Engineer: The target is the alkaline phosphatase synthesis transcriptional regulatory protein PhoP, from Lacticaseibacillus paracasei subsp. paracasei Lpp123.

Target sequence: MTPKEFELLLYMAKRANRILSREQLLNAIWNFDYAGETRIVDVHISHLREKIEQDTKNPQYIRTVRGFGYKFEVAKT

Starting minibinder: MSSSSARALFRRLIRVGQRIAENNKDPDARELFERALEAGDIKKALLLLLIILAQHADDDEDEEDEEIEELFEMAEKVYRALFQ

Co-folded model of the target and the binder:
Amino acid sequence: MTPKEFELLLYMAKRANRILSREQLLNAIWNFDYAGETRIVDVHISHLREKIEQDTKNPQYIRTVRGFGYKFEVAKT
Amino acid sequence: MSSSSARALFRRLIRVGQRIAENNKDPDARELFERALEAGDIKKALLLLLIILAQHADDDEDEEDEEIEELFEMAEKVYRALFQ
């Protein structure tokens, strides 16, 4: 697990149930110039899912919101 | 913070986290957290604690937002001190 993976999950967990764009995540965690580098977000999301999701094909915590970004989802139980 | 004080902070964070996890209604997150602790996998335990804290923050009947923010800050401090 890398420091960026922890930082990414921390950022998203503090903003649970909010839709966070790839550009927002890239800026918050990597502080990059926005040109063309959002794929690093997708790679780190995939690595986080491998560590925390029981089924990465049907994630229960880190959800993709197609066309918008990612969401850390907490459900009332 | 880089030595015995980081370990003391970690122990306090885990003690509080285990207490929250006992009341957590997500059995998957609770079990994964406890298993990571038993295995000594501290990095994974901290990741799983973030899930438990987020679930706890969503329960607006029992906890204060200020306490939860403090716990997230502790988790970040512990991670940076132990694994940077």

Analyst: Every structure and change in binding here is computed, not measured.

Engineer: Consider four binder mutations: D to E at position 28, L to R at 32, D to E at 59 and E to G at 76. D28 hydrogen-bonds to target Q54, L32 grazes target I52, E76 rests on target L10, and D59 has no steady contact. Is binding raised, lowered or preserved?

Analyst: Raised, in the prediction, so this becomes the parent sequence. R32 lies against target I52 and hydrogen-bonds to the backbone there and at K51. E28 keeps the Q54 bond, E59 stays free, and G76 hardly reaches the target. Arginine's long, hydrogen-donating side chain may explain the gain, but no mutation is isolated.

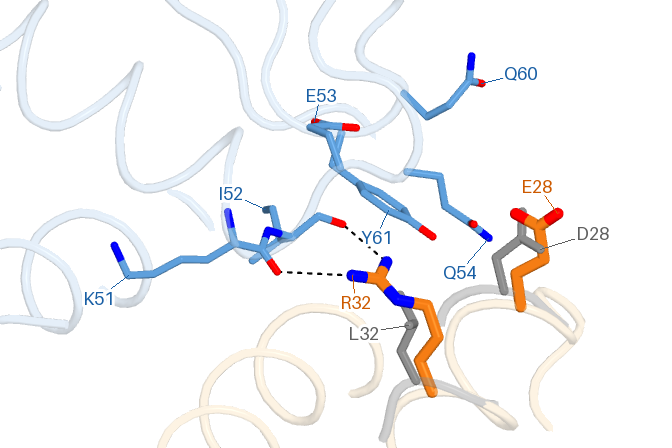
L to R at 32 and D to E at 28 near target K51, I52 and Q54, with old side chains gray, new ones orange and target residues blue. Dashes in these pictures mark polar contacts in a single prediction; only those that persist from model to model count as bonds in the text.

Engineer: Predict the effect on complex formation of A to I at position 29, R to A at 32, K to I at 44 and E to G at 59. Apart from R32's bonds, these offer only light touches, A29 on target Y61 and K44 on target K51.

Analyst: The complex is predicted to be strongly disfavoured. I29 still only brushes Y61, the other three make no lasting contact, and binder D26 loses its hydrogen bond to Y61. Removing the arginine's backbone bonds is a plausible part of the cost.

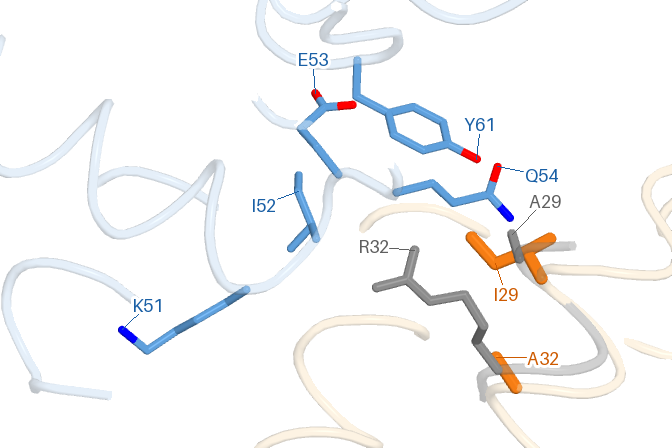
R to A at 32 and A to I at 29, near target K51, I52 and Y61.

Engineer: Is a variant with K to I at position 25, D to E at 26, L to A at 50 and R to H at 80 better, worse or the same? In order, the old residues touch target T77, bond to Y61, cover F6, L9 and L10, and form a salt bridge with E7.

Analyst: Worse, as modelled. I25 loses contact, E26 bonds to target Q60 instead, A50 reaches only L9, and H80 just skims target P3. The lost salt bridge and thinner nonpolar packing could both contribute.

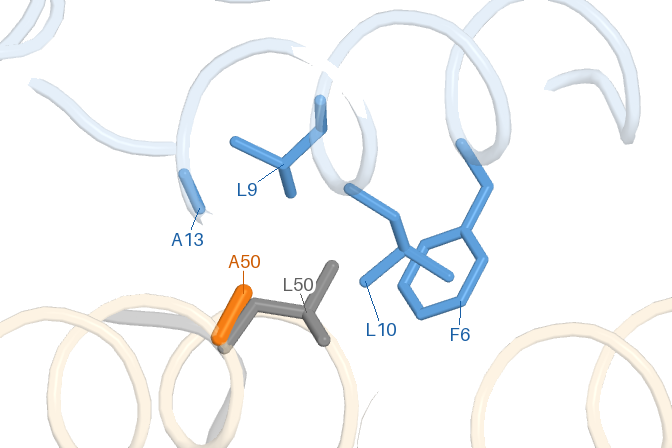
L to A at 50, beside target F6, L9 and L10.

Engineer: Is binding gained or reduced with E to A at position 22, L to A at 50, D to V at 58 and G to L at 76? E22 has no stable partner, L50 covers that same patch, D58 sits on target V74, and G76 grazes target F6 and L10.

Analyst: Neither; predicted binding is about unchanged, and the parent sequence stays. A50 again keeps only L9, while V58 adds target K76 and L76 leans on target E7 and L10. Gains and losses may cancel.

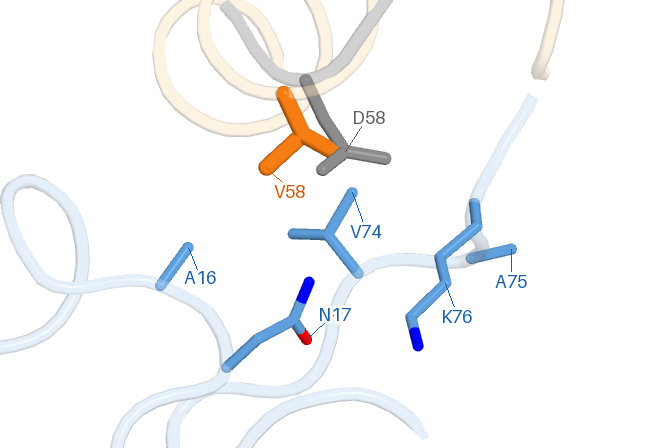
D to V at 58, near target V74 and K76.

Engineer: Consider D to V at position 26 alone, replacing the loop residue that hydrogen-bonds to target Y61. What happens to binding?

Analyst: It is predicted to fall. Valine's side chain cannot accept a hydrogen bond, and it finds no steady partner. Binder E28 picks up a bond to Y61, apparently without making up the difference.

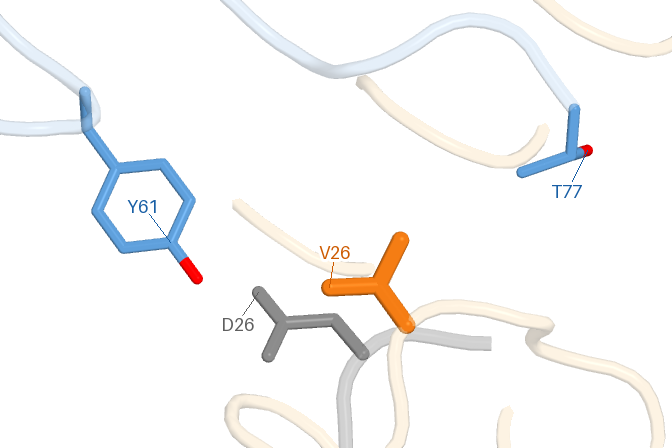
D to V at 26, near target Y61 and T77.

Engineer: Predict the outcome of E to Q at position 28, K to R at 43, I to F at 51 and Y to D at 79. On the target, E28 bonds to Q54, K43 touches M1, I51 nestles against I52, Y61 and F72, and Y79 covers M1, P3 and F6.

Analyst: Complex formation is predicted to suffer greatly, and the binder cannot be placed reliably. A ring at 51 might crowd its site, and a charge at 79 might suit that nonpolar surface poorly, but there are no trustworthy contacts to check.

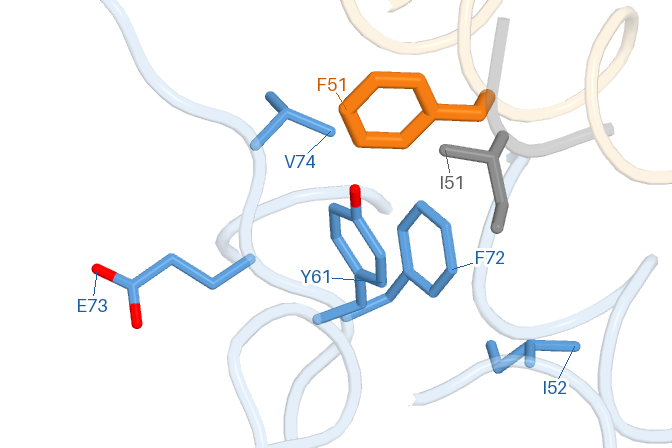
I to F at 51, near target I52, Y61 and F72.

Engineer: How does A to I at position 54 compare with the parent sequence? The alanine, in the binder's third helix, lies against target A13 and F72.

Analyst: It is far worse in the prediction, with no dependable bound arrangement. Since this is the only mutation, I infer that the helix sits too close to the target here to fit a bulkier, branched side chain.

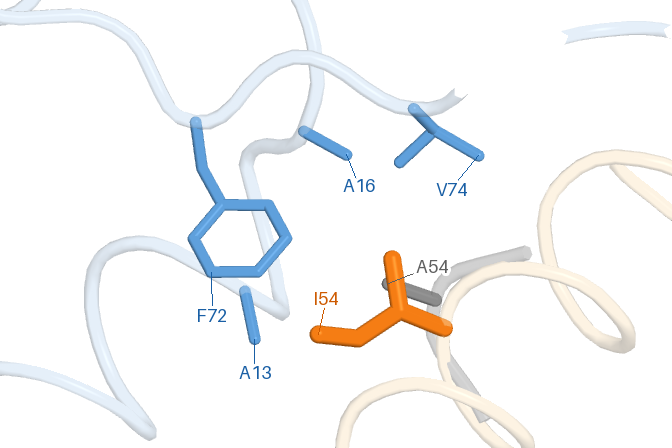
A to I at 54, facing target A13 and F72.

Engineer: Is binding gained or reduced with only D to V at position 58, where the aspartate rests on target V74?

Analyst: Gained, by the prediction, and the valine is carried forward. It keeps V74 and adds target K76. A nonpolar group probably suits V74 and the lysine's hydrocarbon stem better than a carboxylate, which is costly to shield from water.

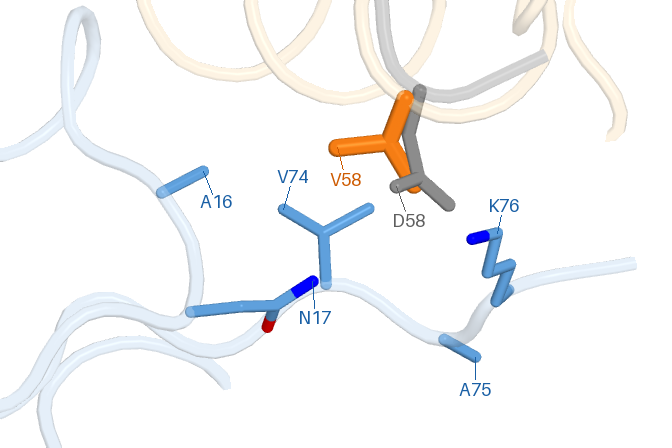
D to V at 58, alongside target V74, A75 and K76.

Engineer: Consider D to K at position 26, L to T at 47, L to A at 50 and E to G at 64. On the target, D26 bonds to Y61, L47 spans M1, F6, L9, K51 and I52, and L50 covers F6, L9 and L10. E64 has no regular contact. Does binding rise, fall or hold?

Analyst: It is predicted to hold about level, and the parent sequence is kept. T47 retains only M1, A50 only L9, and K26 skims target A75 and T77. Binder E28 takes over the Y61 bond and binder A75 meets target F6, but the contacts don't really explain why so much trimming is tolerated.

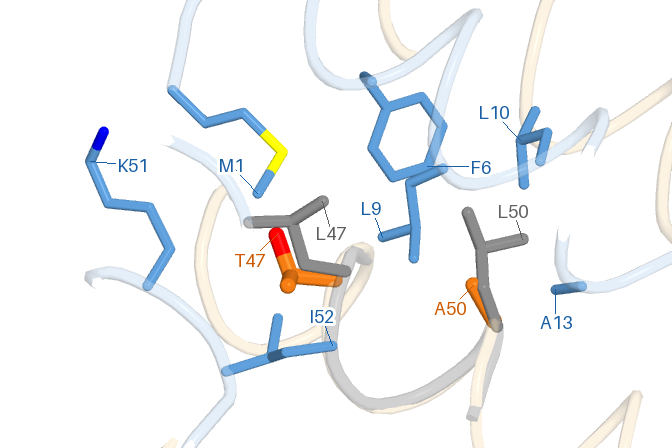
L to T at 47 and L to A at 50, near target M1, F6, L9 and L10.

Engineer: Predict the outcome of K to I at position 25, D to T at 26, L to P at 50 and Y to S at 79. K25 now just brushes target T77, D26 bonds to Y61, and L50 and Y79 flank target F6.

Analyst: The modelled complex is heavily disfavoured. I25 and T26 lose contact, S79 keeps only F6, and binder R80's salt bridge disappears. P50 still touches target F6, L9 and L10, but proline lacks the backbone hydrogen a helix needs, so distortion may add to those losses.

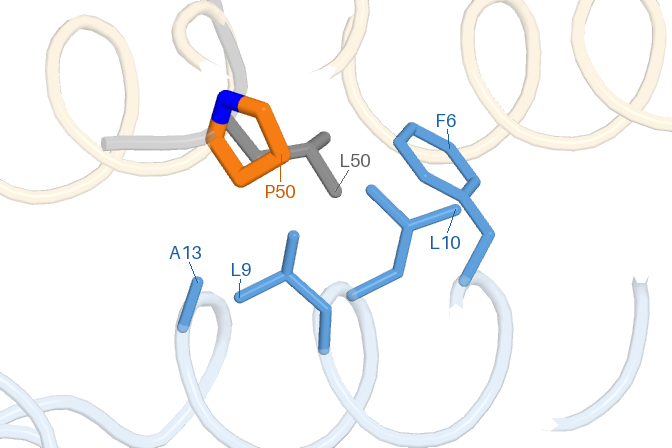
L to P at 50, next to target F6, L9 and L10.

Engineer: Is K to L at position 43 better, worse or the same? The lysine lies against target M1.

Analyst: About the same, as computed, so it isn't adopted. Leucine also lies against M1, suggesting that this contact needs no charge. Elsewhere, binder E73 gains a salt bridge with target K14 while R80 loses its own.

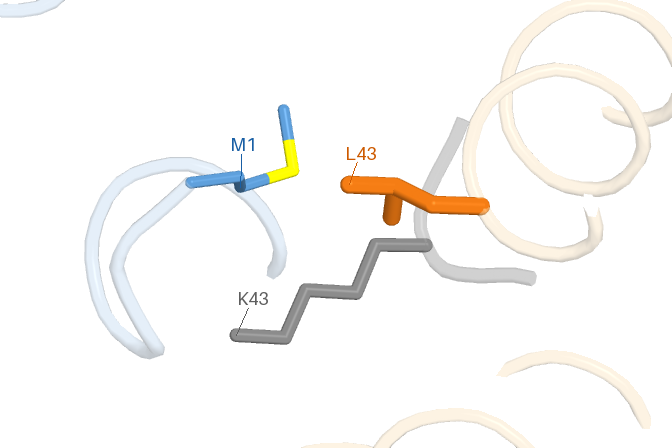
K to L at 43, beside target M1.

Engineer: Is binding gained or reduced with E to F at position 28, L to A at 47 and Y to K at 79? E28 bonds to target Q54, L47 stretches from target M1 to I52, and Y79 covers target M1, P3 and F6.

Analyst: Predicted binding is reduced. F28 trades its hydrogen bond for packing on Q54 and Y61, and A47 reaches only M1. K79 keeps F6 and pairs with target E7, but R80 loses that bridge, so one charge pair replaces another. Position 47 lost as many partners with threonine, so I wouldn't blame the alanine alone.

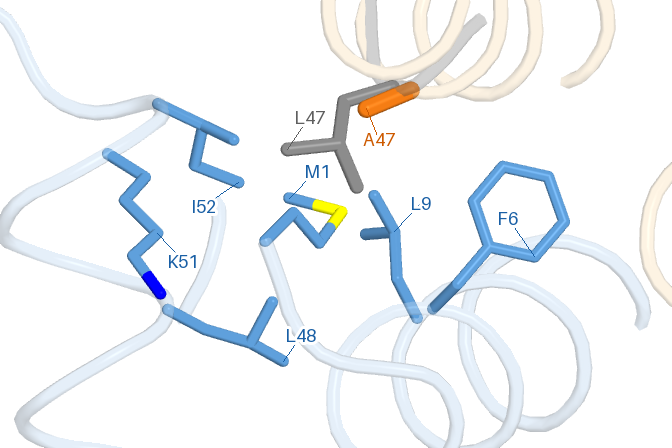
L to A at 47, near target M1, F6, L9, K51 and I52.

Engineer: Consider L to H at position 47, V to R at 58 and E to A at 59. L47 has that broad contact, V58 meets target V74 and K76, and E59 grazes target T77. Which way does binding go?

Analyst: Down, in the prediction. H47 keeps target M1, L9 and I52 but loses F6 and K51, R58 keeps only V74, and A59 is out of contact. Arginine near the positive K76 may undo what valine gained, and histidine may be too polar for its surroundings.

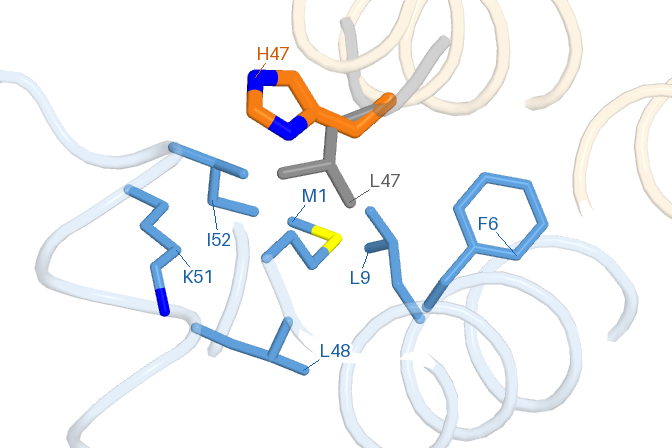
L to H at 47, near target M1, F6, L9 and I52.

Engineer: Predict how L to F at position 50 affects the complex. The leucine sits on target F6, L9 and L10.

Analyst: Complex formation is predicted to be disfavoured. F50 touches the same residues, but neighbouring binder L47 loses target L9, K51 and I52. The rigid ring may be too bulky to let the helix settle as before.

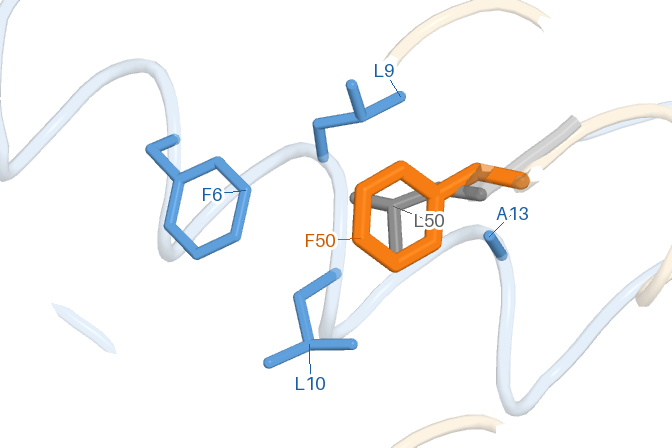
L to F at 50, against target F6, L9 and L10.

Engineer: Is Y to F at position 79, where the tyrosine covers target M1, P3 and F6, better, worse or the same?

Analyst: Much the same in the model, and the parent sequence keeps tyrosine. Phenylalanine makes the same contacts, which suggests the hydroxyl is dispensable and the ring does the packing.

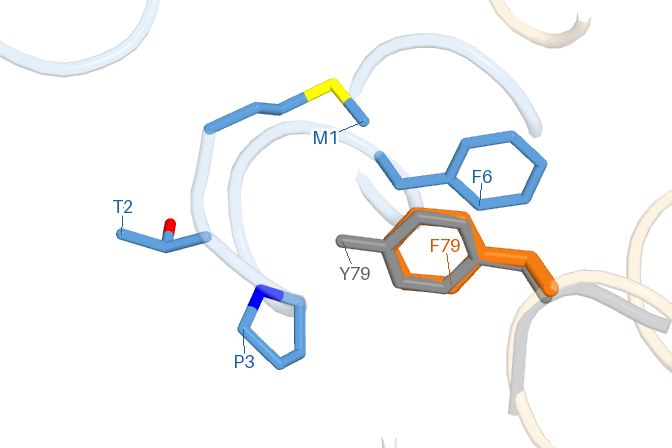
Y to F at 79, near target M1, P3 and F6.

Engineer: Is binding gained or reduced with R to H at position 32, L to D at 46, F to Y at 72 and A to G at 75? On the target, R32 bonds to the K51 and I52 backbone, L46 touches F6, F72 covers L10, A13 and K14, and A75 grazes F6.

Analyst: Sharply reduced, by the prediction, with no credible placement of the binder. Aspartate could put a charge against F6, glycine could loosen the fourth helix, and histidine lacks arginine's reach. These possibilities can't be separated.

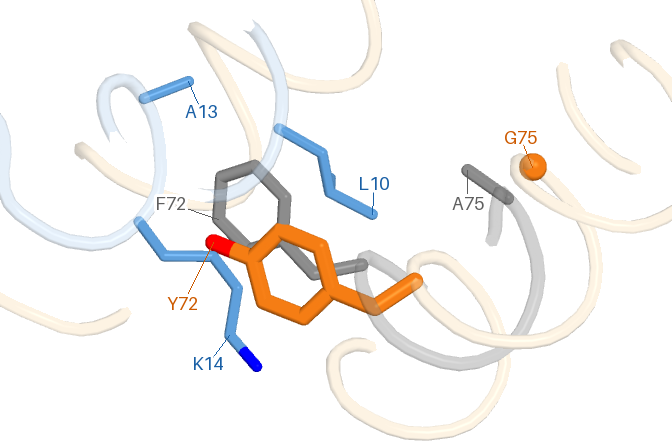
F to Y at 72 and A to G at 75, near target L10, A13 and K14.

Engineer: Consider I to P at position 42, A to M at 57 and A to L at 75. Neither I42 nor A57 has a steady target contact, and A75 only skims target F6. Is binding raised, lowered or preserved?

Analyst: It is predicted to be raised, and all three are kept. M57 reaches target K14, L75 settles onto F6, and P42 stays clear of the target. The longer nonpolar side chains probably fill spare room, though none can be credited alone. L47 sheds the same contacts it lost with F50, so that loss need not be decisive.

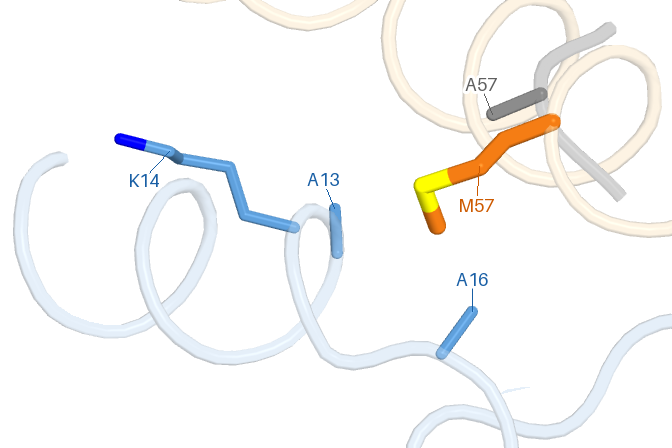
A to M at 57, near target A13, K14 and A16.

Engineer: Which design is best overall?

Analyst: That variant, which is predicted to bind far better than the start and has a confidently modelled interface. It carries E28, R32, P42, M57, V58, E59, L75 and G76.

Final sequence: MSSSSARALFRRLIRVGQRIAENNKDPEARERFERALEAGDPKKALLLLLIILAQHMVEDEDEEDEEIEELFEMLGKVYRALFQ

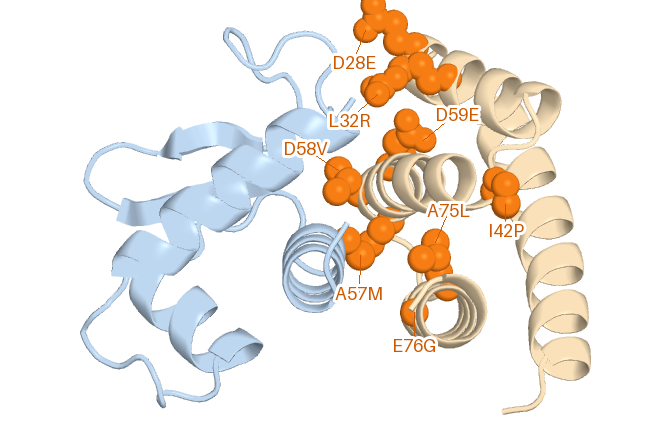
The final complex, with the target pale blue, the binder pale orange and side chains that differ from the start as orange spheres.

Engineer: So what does this target want from a binder?

Analyst: The predictions favor a closely fitted nonpolar centre on the binder's third and fourth helices. Binder L47, L50, L75 and a ring at 79, either Y or F, cover the target's M1, F6, L9 and L10. Binder F72 spans target L10, A13 and K14, while I51 and a small residue at 54 meet target F72. Valine at 58 suits target V74 and K76, the clearest gain from a single mutation, and M57 extends the packing to target K14.

Around that centre they favor polar partners: binder D26 for target Y61, E28 for Q54, and R32 for the I52 backbone. Binder E73 and R80 pair with target K14 and E7, although those bridges come and go. Position 43 accepts lysine or leucine.

They argue against added bulk at 50 or 54 and against valine at 26. With less certainty, because other mutations came along, they also disfavor proline at 50, replacing R32, and small polar or charged residues at 79.